# Minibinder mutants at the surface of a DUF697 domain

The starting design is a 66-residue minibinder in which two helices, joined by a loop, lie against a largely helical surface. Its target is a DUF697 domain-containing protein from Merismopedia glauca, possibly just one domain of it. All structures here are predictions, and every change in binding is calculated from them, not measured.

Target sequence: MRIMSNNNYYELAEHLAEKFKETFESVNKYGIKKGVDEKGIDDFVEHCARLTIASAVVTSPISIAGVPVDIAHTIFQQIRVTLAVIYYKTGTYNPSFRGFLNIFAMSLGVEMGTTVAARAAHQLVIACMIKVLPQILGRTTVFRLIPIASVAVVGTANYLFIKGIGNTLKNINMGDELREVA

Starting binder sequence: SERLEAALERLKAAYDDLASFQLEMMEKGKLFFNYSPEERRADNAYFDRYMRASQDYQREREREEQ

A model of the two together, with the target as the first chain:
């Protein structure tokens, strides 16, 4: 599918938003901290990126009608990488959801602005997903324009996307907002 | 076309091997950081074969598009 209708797009963002916050709350943040401490940030990001190649980890908690399984899994690894880099750069392994969401969006070139502070938590997640989902799809879609693309062919695109996110996050100035959370 | 098809089949085989290995690790309750040295070497070998097959496939696709 090349272009989604506005209704389908908003439904996708809403479904993703429901699972996104749930996933953030349940992901093993202490395990991420330990992984970074034991292997370093580069090996941790590499591991997450490699997991996006093979569908072997389809048991990702993000499973949403209308979202390709590999995209949902890639978003799960993106959450893990974002948490890992936040910990690596700031020492905070259990950041606030609002701080996390700002950094997650910034890694995709999306600014949440002052509306983050003014919105109810659920509406914040939906607003974020509406802005970030096109960036995720756009950065992985170039390999999906092939008419008969197998998961084996698109695995490299997902891998490179996660590697790129990890590199971008290492270069983001995470600022005083995350420092106050620590 | 035969070269491209062969490259795609090699890529699919490498993908299946990598995926099967990672699924086996998950069934044992293992993640990357729980891997033994032997398991880590195997993961690296499967990954390297997959990435090489992916690069080969991309080269063959580019050749056919010219």
């Amino acid at each position: 599918m090349r272009i989604m209708s506005n209704n389908n797009y908003y439904e996708l963002a809403e479904h993703l938003a429901e699972k996104f916050k749930e996933t953030f709350e349940s992901v093993n943040k202490y395990g991420i901290k330990k992984g970074v401490d034991e292997k370093g940030i580069d090996d941790f990001v590499e591991h997450c990126a490699r997991l996006t190649i093979a569908s072997a980890v389809v048991t990702s908690p993000i499973s949403i009608a209308g979202v390709p399984v590999d995209i949902a899994h890639t978003i799960f690894q993106q959450i893990r990488v974002t948490l890992a880099v936040i910990y690596y750069k700031t020492g905070t392994y259990n950041p606030s959801f609002r701080g996390f969401l700002n950094i997650f969006a910034m890694s995709l070139g999306v600014e949440m602005g002052t509306t983050v502070a003014a919105r109810a938590a659920h509406q914040l997640v939906i607003a974020c997903m509406i802005k970030v989902l096109p960036q995720i799809l756009g950065r992985t879609t170039v390999f999906r324009l092939i008419p008969i693309a197998s998961v084996a062919v698109v695995g490299t695109a997902n891998y490179l996307f996660i590697k790129g996110i990890g590199n971008t996050l290492k270069n983001i100035n995470m600022g005083d907002e995350l420092r106050e959370v620590a | 076309s035969e070269r491209l098809e062969a490259a795609l089949e090699r890529l699919k085989a490498a993908y299946d091997d990598l995926a099967s290995f990672q699924l086996e690790m998950m069934e044992k309750g293992k993640l990357f950081f729980n891997y033994s040295p032997e398991e880590r070497r195997a993961d690296n070998a499967y990954f390297d074969r997959y990435m090489r097959a992916s690069q080969d496939y991309q080269r063959e696709r580019e050749r056919e598009e010219q």

Helix 1 of the binder sets Leu11, Tyr15 and Leu18 against a nonpolar patch formed by target Ile53, Ala54, Val151, Ala152 and Val153. The loop's Phe32 and Phe33 lie near target His47. Helix 2 engages target Arg50 through Asp43, Asn44 and Phe47, and target Thr156 through Tyr50 and Ser54.

All edits are in the binder. Each mutant is built on, and compared with, the best design so far, called the parent.

## The binder's loop and its flanking helices

The edit p.Phe33Ala removes a loop ring that rests against target Lys39, Phe44 and His47. Predicted binding is weaker, and the mutant cannot be placed reliably on the target. A methyl group probably covers too little of this surface.

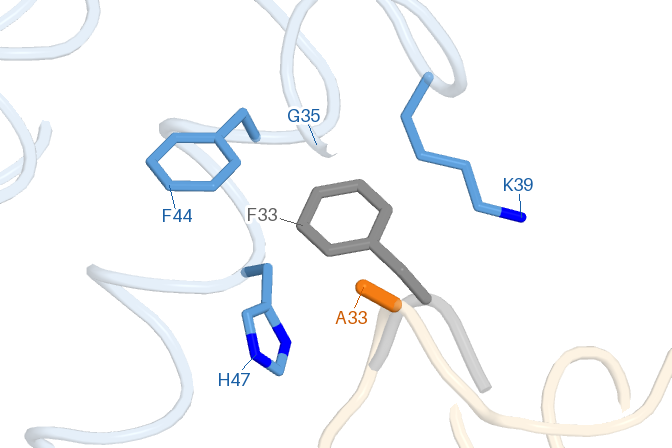
The p.Phe33Ala site with target Gly35, Lys39, Phe44 and His47, showing the old side chain in gray, the new one in orange and target residues in blue. Here and below, any dashes link polar atoms that lie close in one sampled model; the discussion ignores those that don't recur across predictions.

In p.Tyr15Asp/p.Phe47Asn, the original tyrosine touches target Ile53, Ala54, Val151 and Ala152, and the phenylalanine touches target Arg50, Ile53 and Tyr159. The mutant is a poorer predicted binder, with an uncertain pose. Small polar groups are plausibly a bad match for these mostly nonpolar partners, though the two effects cannot be separated.

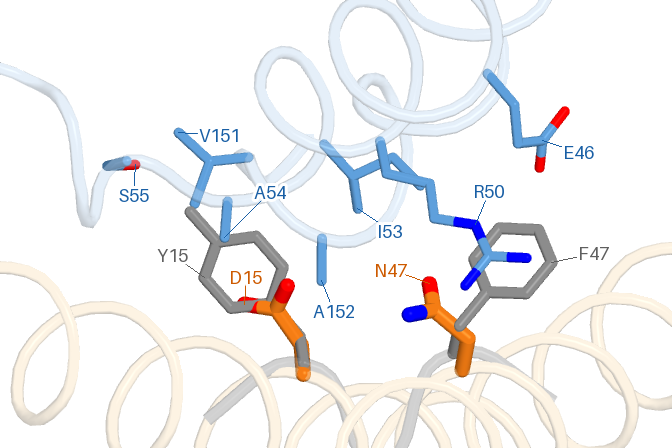
The p.Tyr15Asp/p.Phe47Asn mutant laid onto the parent's pose, near target Arg50, Ile53, Ala54 and Ala152.

The pair p.Phe33His/p.Asn44Ser changes the loop ring beside target Phe44 and His47, along with an amide that hydrogen-bonds to target Arg50. The modelled interaction gets weaker, and no dependable arrangement emerges. Histidine is smaller and more polar than phenylalanine, and serine may be too short to reach the arginine.

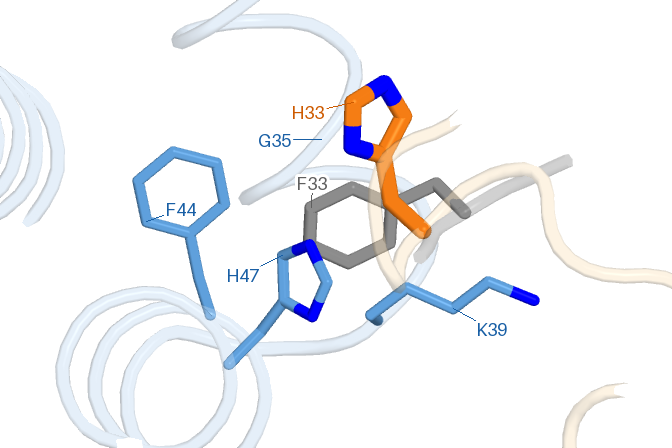
The p.Phe33His edit beside target Lys39, Phe44 and His47.

With p.Phe32Ile/p.Phe33Asn/p.Phe47Gln, both loop rings at target His47 are replaced, as is the helix 2 ring over target Arg50, Ile53 and Tyr159. The combination is computed to be unfavorable and leaves the docking in doubt. Lost aromatic surface is a likely cause, but no single edit can be blamed.

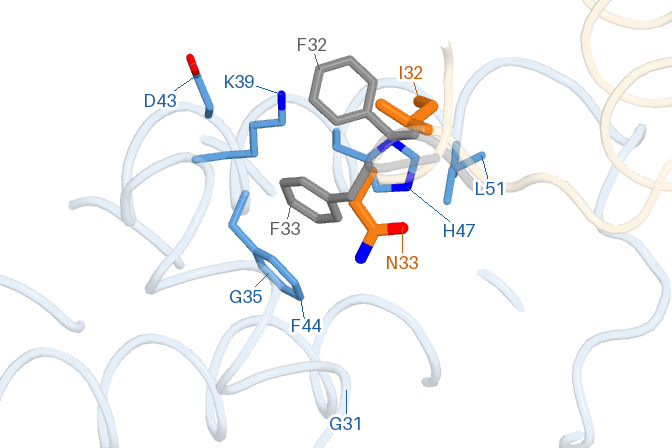
The p.Phe32Ile and p.Phe33Asn edits laid onto the parent's pose, near target Lys39, Phe44 and His47.

The edit p.Leu11Phe enlarges a helix 1 side chain that contacts target Ala152 and Val153. This mutant is expected to be a weaker binder. Its placement is unreliable, so contacts cannot explain why one hydrophobic residue fares worse than the other.

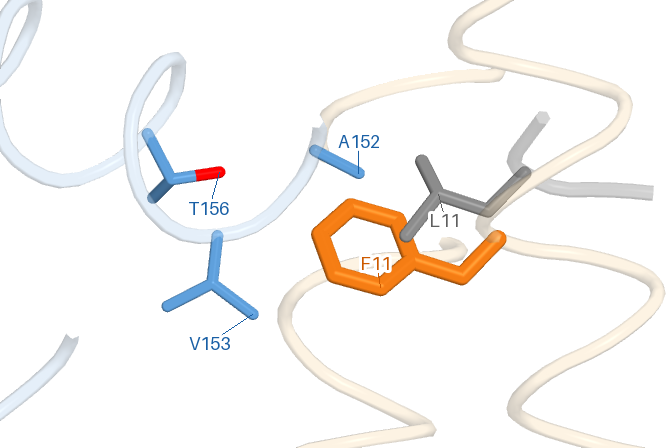
The p.Leu11Phe edit next to target Ala152, Val153 and Thr156.

In p.Gln22Ile/p.Phe32Leu/p.Phe33Tyr, the outgoing glutamine only grazes target Arg50, Leu51 and Ala54. Binder Phe32 leans on target His47, and Phe33 on target Lys39, Phe44 and His47. Predicted binding is much stronger, and this mutant becomes the parent.

Ile22 now sits against target Leu51 and Ala54, Leu32 covers target Phe44 and His47, and Tyr33 shifts to target Lys34, Glu38 and Lys39. Elsewhere, binder Tyr15 gains a hydrogen bond to the backbone of target Ile53, and Leu23 meets target Val57 and Val58. Isoleucine probably suits its nonpolar neighbors better than glutamine, while tyrosine keeps a large ring and adds a hydroxyl compatible with charged surroundings. The credit belongs to the set as a whole.

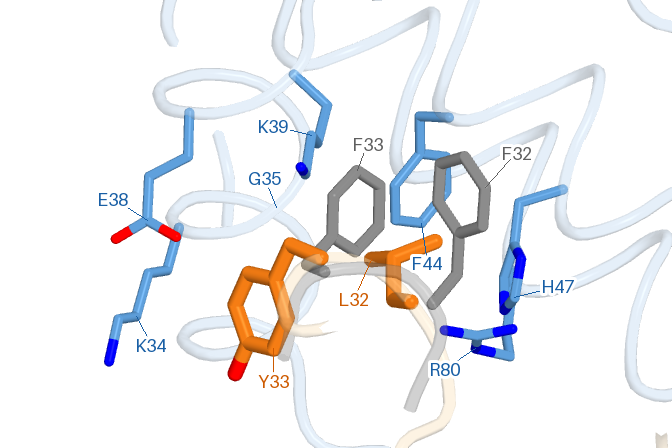
The p.Phe32Leu and p.Phe33Tyr edits with target Lys34, Glu38, Lys39, Phe44 and His47.

The mutant p.Ile22Thr/p.Leu31Gly/p.Tyr57Phe alters the new contact with target Leu51 and Ala54, a loop residue whose backbone hydrogen-bonds to target His47, and a ring against target Val153. The modelled interaction gets far weaker, with no trustworthy pose. Threonine offers less nonpolar surface and glycine may loosen the loop, while the effect of the missing tyrosine hydroxyl is unknown.

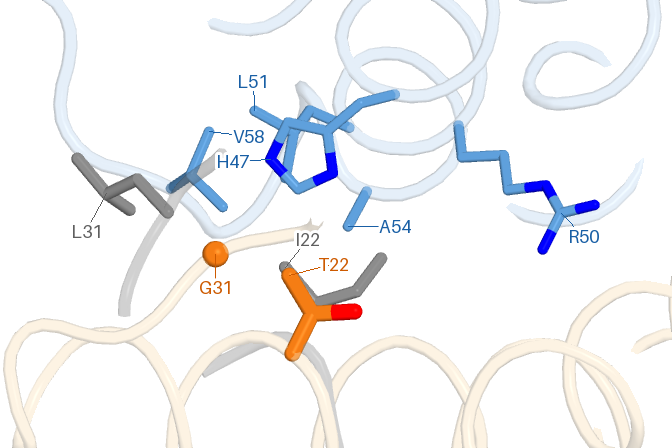
The p.Ile22Thr and p.Leu31Gly edits laid onto the parent's pose, near target His47, Leu51 and Ala54.

## The helix faces around target Ile53

In p.Leu8Gly/p.Arg40Val/p.Phe47Leu, the original Leu8 touches target Ala149, Arg40 lies near the like-charged target Lys39, and Phe47 spans target Arg50, Ile53 and Tyr159. The result is a much poorer predicted binder whose position is unresolved. Any relief of charge repulsion seems to be outweighed, perhaps because glycine destabilizes helix 1 or because leucine cannot replace a broad, flat ring.

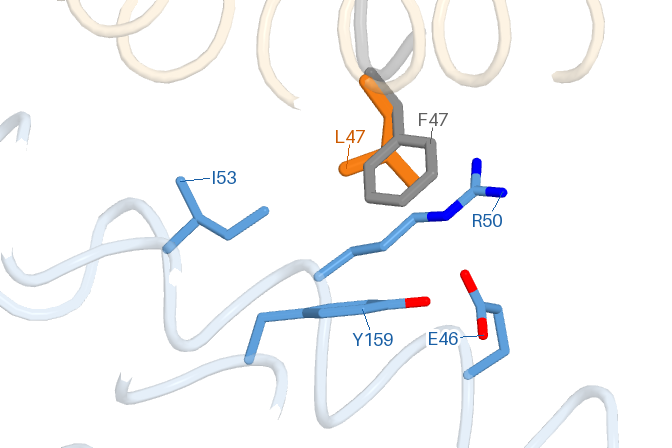
The p.Phe47Leu edit laid onto the parent's pose, beside target Arg50, Ile53 and Tyr159.

The edits p.Leu18Ala/p.Tyr57Asp replace side chains resting on target Ile53 and Val153, respectively. They are computed to be strongly unfavorable, and the complex cannot be modelled with confidence. Alanine could leave a gap over the isoleucine, and aspartate would bring a charge toward the valine.

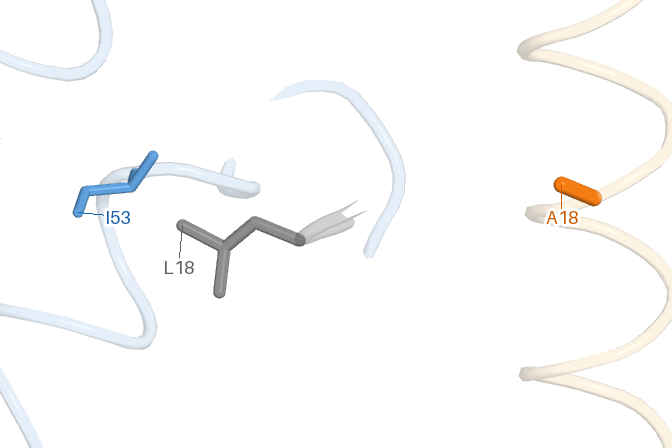
The p.Leu18Ala edit laid onto the parent's pose, facing target Ile53.

The edit p.Tyr50Phe removes only a hydroxyl. The original tyrosine lies against target Ile53 and hydrogen-bonds to target Thr156, as well as to the backbone at target Ala152 and Thr156. Predicted binding is far weaker, and the pose becomes uncertain. Because the ring remains and nothing else is edited, the hydroxyl's hydrogen bonds are very likely what helps hold helix 2 in register.

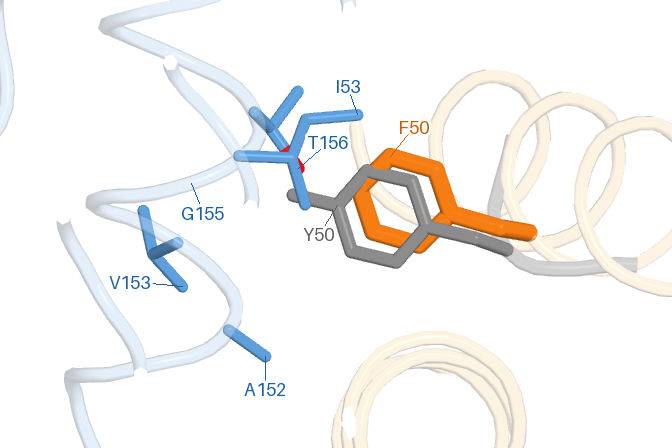
The p.Tyr50Phe edit among target Ile53, Ala152, Gly155 and Thr156.

The pair p.Leu18Met/p.Leu31Tyr exchanges the leucine on target Ile53 and the loop leucine whose backbone bonds to target His47. This mutant is expected to be a much weaker binder, and it lacks a reliable placement. Flexible methionine may fit less snugly, or tyrosine may crowd the loop, but the available contacts settle neither possibility.

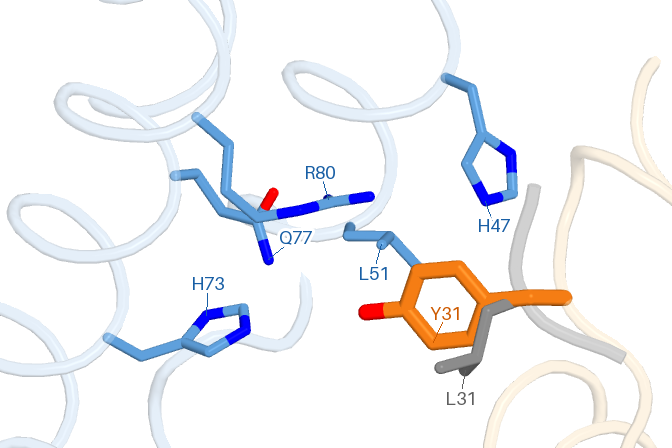
The p.Leu31Tyr edit laid onto the parent's pose, near target His47, Gln77 and Arg80.

In p.Ala19Tyr/p.Tyr35Thr/p.Phe47Ser, the original alanine just brushes target Ala54 and Val57, Tyr35 contacts target His47, and Phe47 covers target Arg50, Ile53 and Tyr159. The modelled interaction weakens sharply, leaving no credible pose. The added ring may lack room, while the departing rings may leave target surface uncovered. Every replacement of binder Phe47 has accompanied a loss, though always alongside other edits.

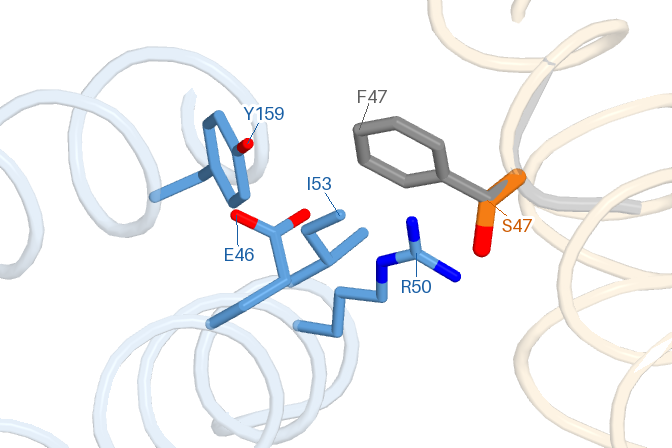
The p.Phe47Ser edit laid onto the parent's pose, beside target Arg50, Ile53 and Tyr159.

## The polar edge at target Arg50

The mutant p.Leu32Ile/p.Asn44Asp/p.Arg61Leu changes the leucine over target Phe44 and His47, the asparagine bonded to target Arg50, and an arginine in marginal contact with target Phe143. It is a far poorer predicted binder, with doubtful docking. Aspartate might seem a natural partner for arginine, but here it would lie next to binder Asp43 and could repel it. Isoleucine's branching near the backbone may also distort the loop.

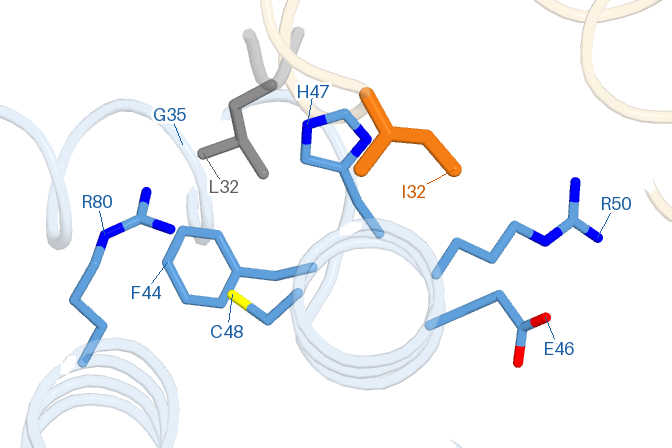
The p.Leu32Ile edit laid onto the parent's pose, near target Phe44 and His47.

The edit p.Asp43Glu lengthens by one methylene an acidic side chain that forms a salt bridge with target Arg50. The change is computed to be favorable and is carried forward. Glu43 keeps the same salt bridge, so no new partner explains the gain. Its longer reach may improve the geometry, and glutamate is generally better suited to helices than aspartate.

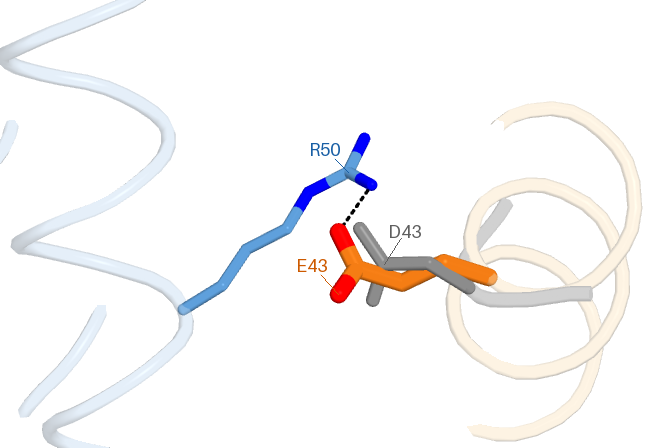
The p.Asp43Glu edit facing target Arg50.

## Helix 1 and its neighbors

In p.Leu11Ile/p.Met51Arg, the outgoing leucine touches target Ala152 and Val153, and the methionine touches target Tyr159. Predicted binding is much weaker, and the binder's position is no longer well defined. Isoleucine's different shape may fit the patch badly, or arginine may bring unwelcome charge to the interface.

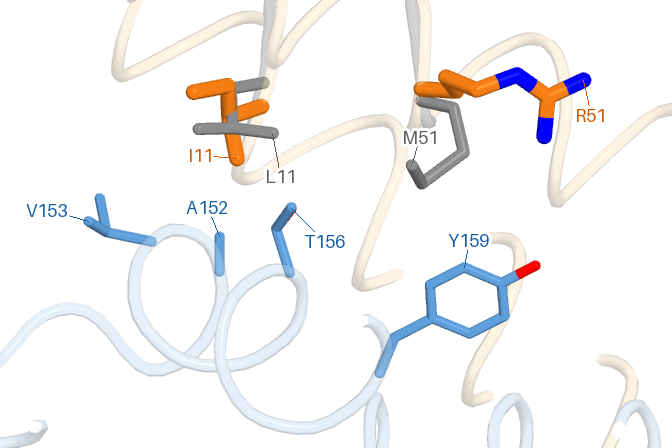
The p.Leu11Ile/p.Met51Arg mutant laid onto the parent's pose, near target Ala152, Val153 and Tyr159.

The pair p.Leu11Tyr/p.Tyr15His alters that same leucine on target Ala152 and Val153, plus the tyrosine that contacts target Ile53, Val151 and Ala152 and bonds to the Ile53 backbone. The modelled interaction gets stronger, making this mutant the parent.

Tyr11 retains the nonpolar contacts and adds hydrogen bonds to target Thr156 and the backbone of target Ala152. His15 keeps the backbone bond and still touches target Val151 and Ala152. Binder Ala19 and Tyr50 gain contact with target Ala54 and Ala152, respectively. Meanwhile, binder Met51, Ser54 and Tyr57 lose their respective contacts with target Tyr159, Thr156 and Val153. Since phenylalanine at position 11 was computed to be unfavorable, the hydroxyl may be what makes a ring useful here, although the smaller His15 could also be making room.

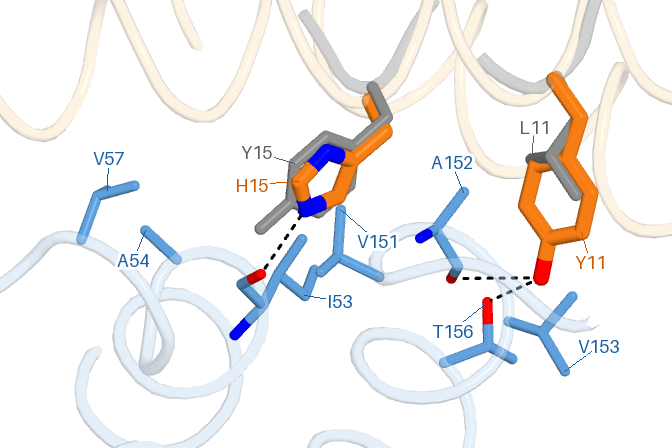
The p.Leu11Tyr/p.Tyr15His edits with target Ile53, Val151, Ala152, Val153 and Thr156.

With p.Leu23Phe/p.Tyr50Lys, the residues replaced are a leucine now only skimming target Val57 and the tyrosine that lies on target Ile53 and Ala152 and hydrogen-bonds to target Ala152 and Thr156. The mutant is expected to be a far weaker binder and finds no convincing pose. Lysine lacks both ring and hydroxyl, so the loss agrees with p.Tyr50Phe, though Phe23 may contribute.

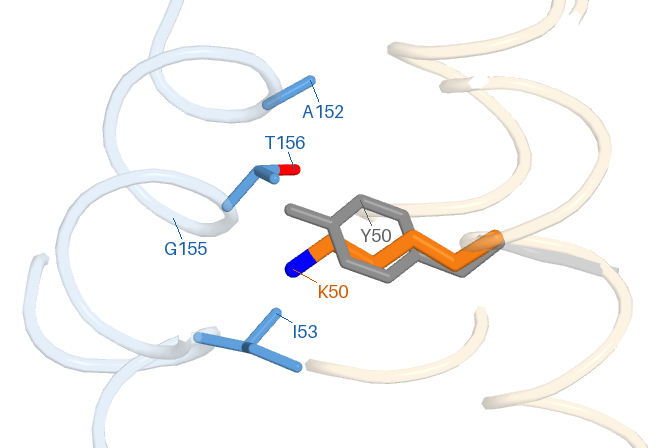
The p.Tyr50Lys edit laid onto the parent's pose, among target Ile53, Ala152 and Thr156.

In p.Met26Leu/p.Leu31Glu, the original methionine contacts target Leu51 and Val58, while the loop leucine has only a faint contact with target His47. This mutant is a better predicted binder, and both edits are kept. Leu26 holds on to target Val58 alone, Glu31 forms a salt bridge with target Arg80, and binder Tyr50 loses its nonpolar contact with target Ala152. The new charge pair is the likeliest source of the gain, although neither edit is tested separately.

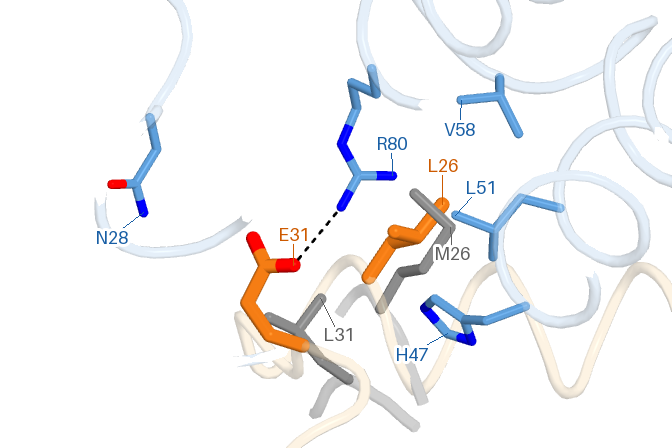
The p.Met26Leu/p.Leu31Glu edits near target His47, Leu51, Val58 and Arg80.

## The interface as a whole

The best design overall carries p.Leu11Tyr/p.Tyr15His/p.Gln22Ile/p.Met26Leu/p.Leu31Glu/p.Phe32Leu/p.Phe33Tyr/p.Asp43Glu. Its interface is modelled with confidence, and its predicted binding is much stronger than that of the starting design.

Final binder sequence: SERLEAALERYKAAHDDLASFILEMLEKGKELYNYSPEERRAENAYFDRYMRASQDYQREREREEQ

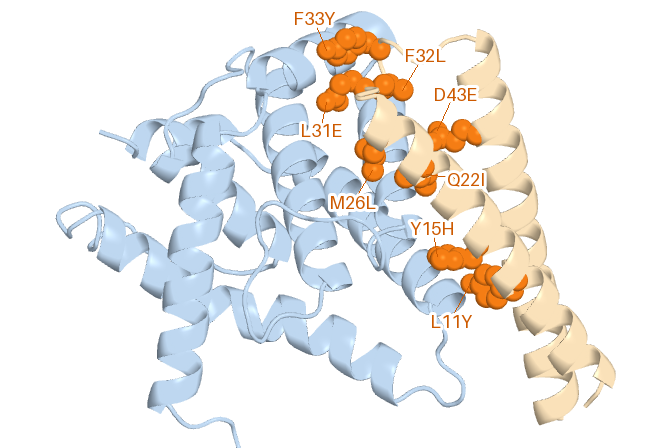
The final complex, with the target in pale blue, the binder in pale orange and side chains that differ from the start as orange spheres.

The predictions favor a binder that covers this target's nonpolar surface while satisfying the polar groups within it. On helix 1, binder Leu18, Ala19, Ile22, Leu23 and Leu26 provide aliphatic contacts along target Leu51, Ile53, Ala54, Val57 and Val58. Binder Tyr11, His15 and Tyr50 combine rings with hydrogen bonds to the target backbone at Ile53 or Ala152, and both tyrosines also engage target Thr156. Binder Phe47 adds an aromatic face over target Arg50, Ile53 and Tyr159.

In the loop, the favored arrangement has binder Leu32 and Tyr35 at target His47, with a large ring at binder position 33. At the edges, glutamates at binder positions 31 and 43 pair with target Arg80 and Arg50, and a neutral Asn44 also bonds to that Arg50.

Single edits argue most directly against removing the hydroxyl of binder Tyr50, cutting position 33 down to alanine, or placing phenylalanine at position 11 beside Tyr15. Combined edits suggest, less firmly, that the predictions also disfavor replacing binder Leu18 or Phe47, putting isoleucine at position 32, and introducing glycine at positions 8 or 31.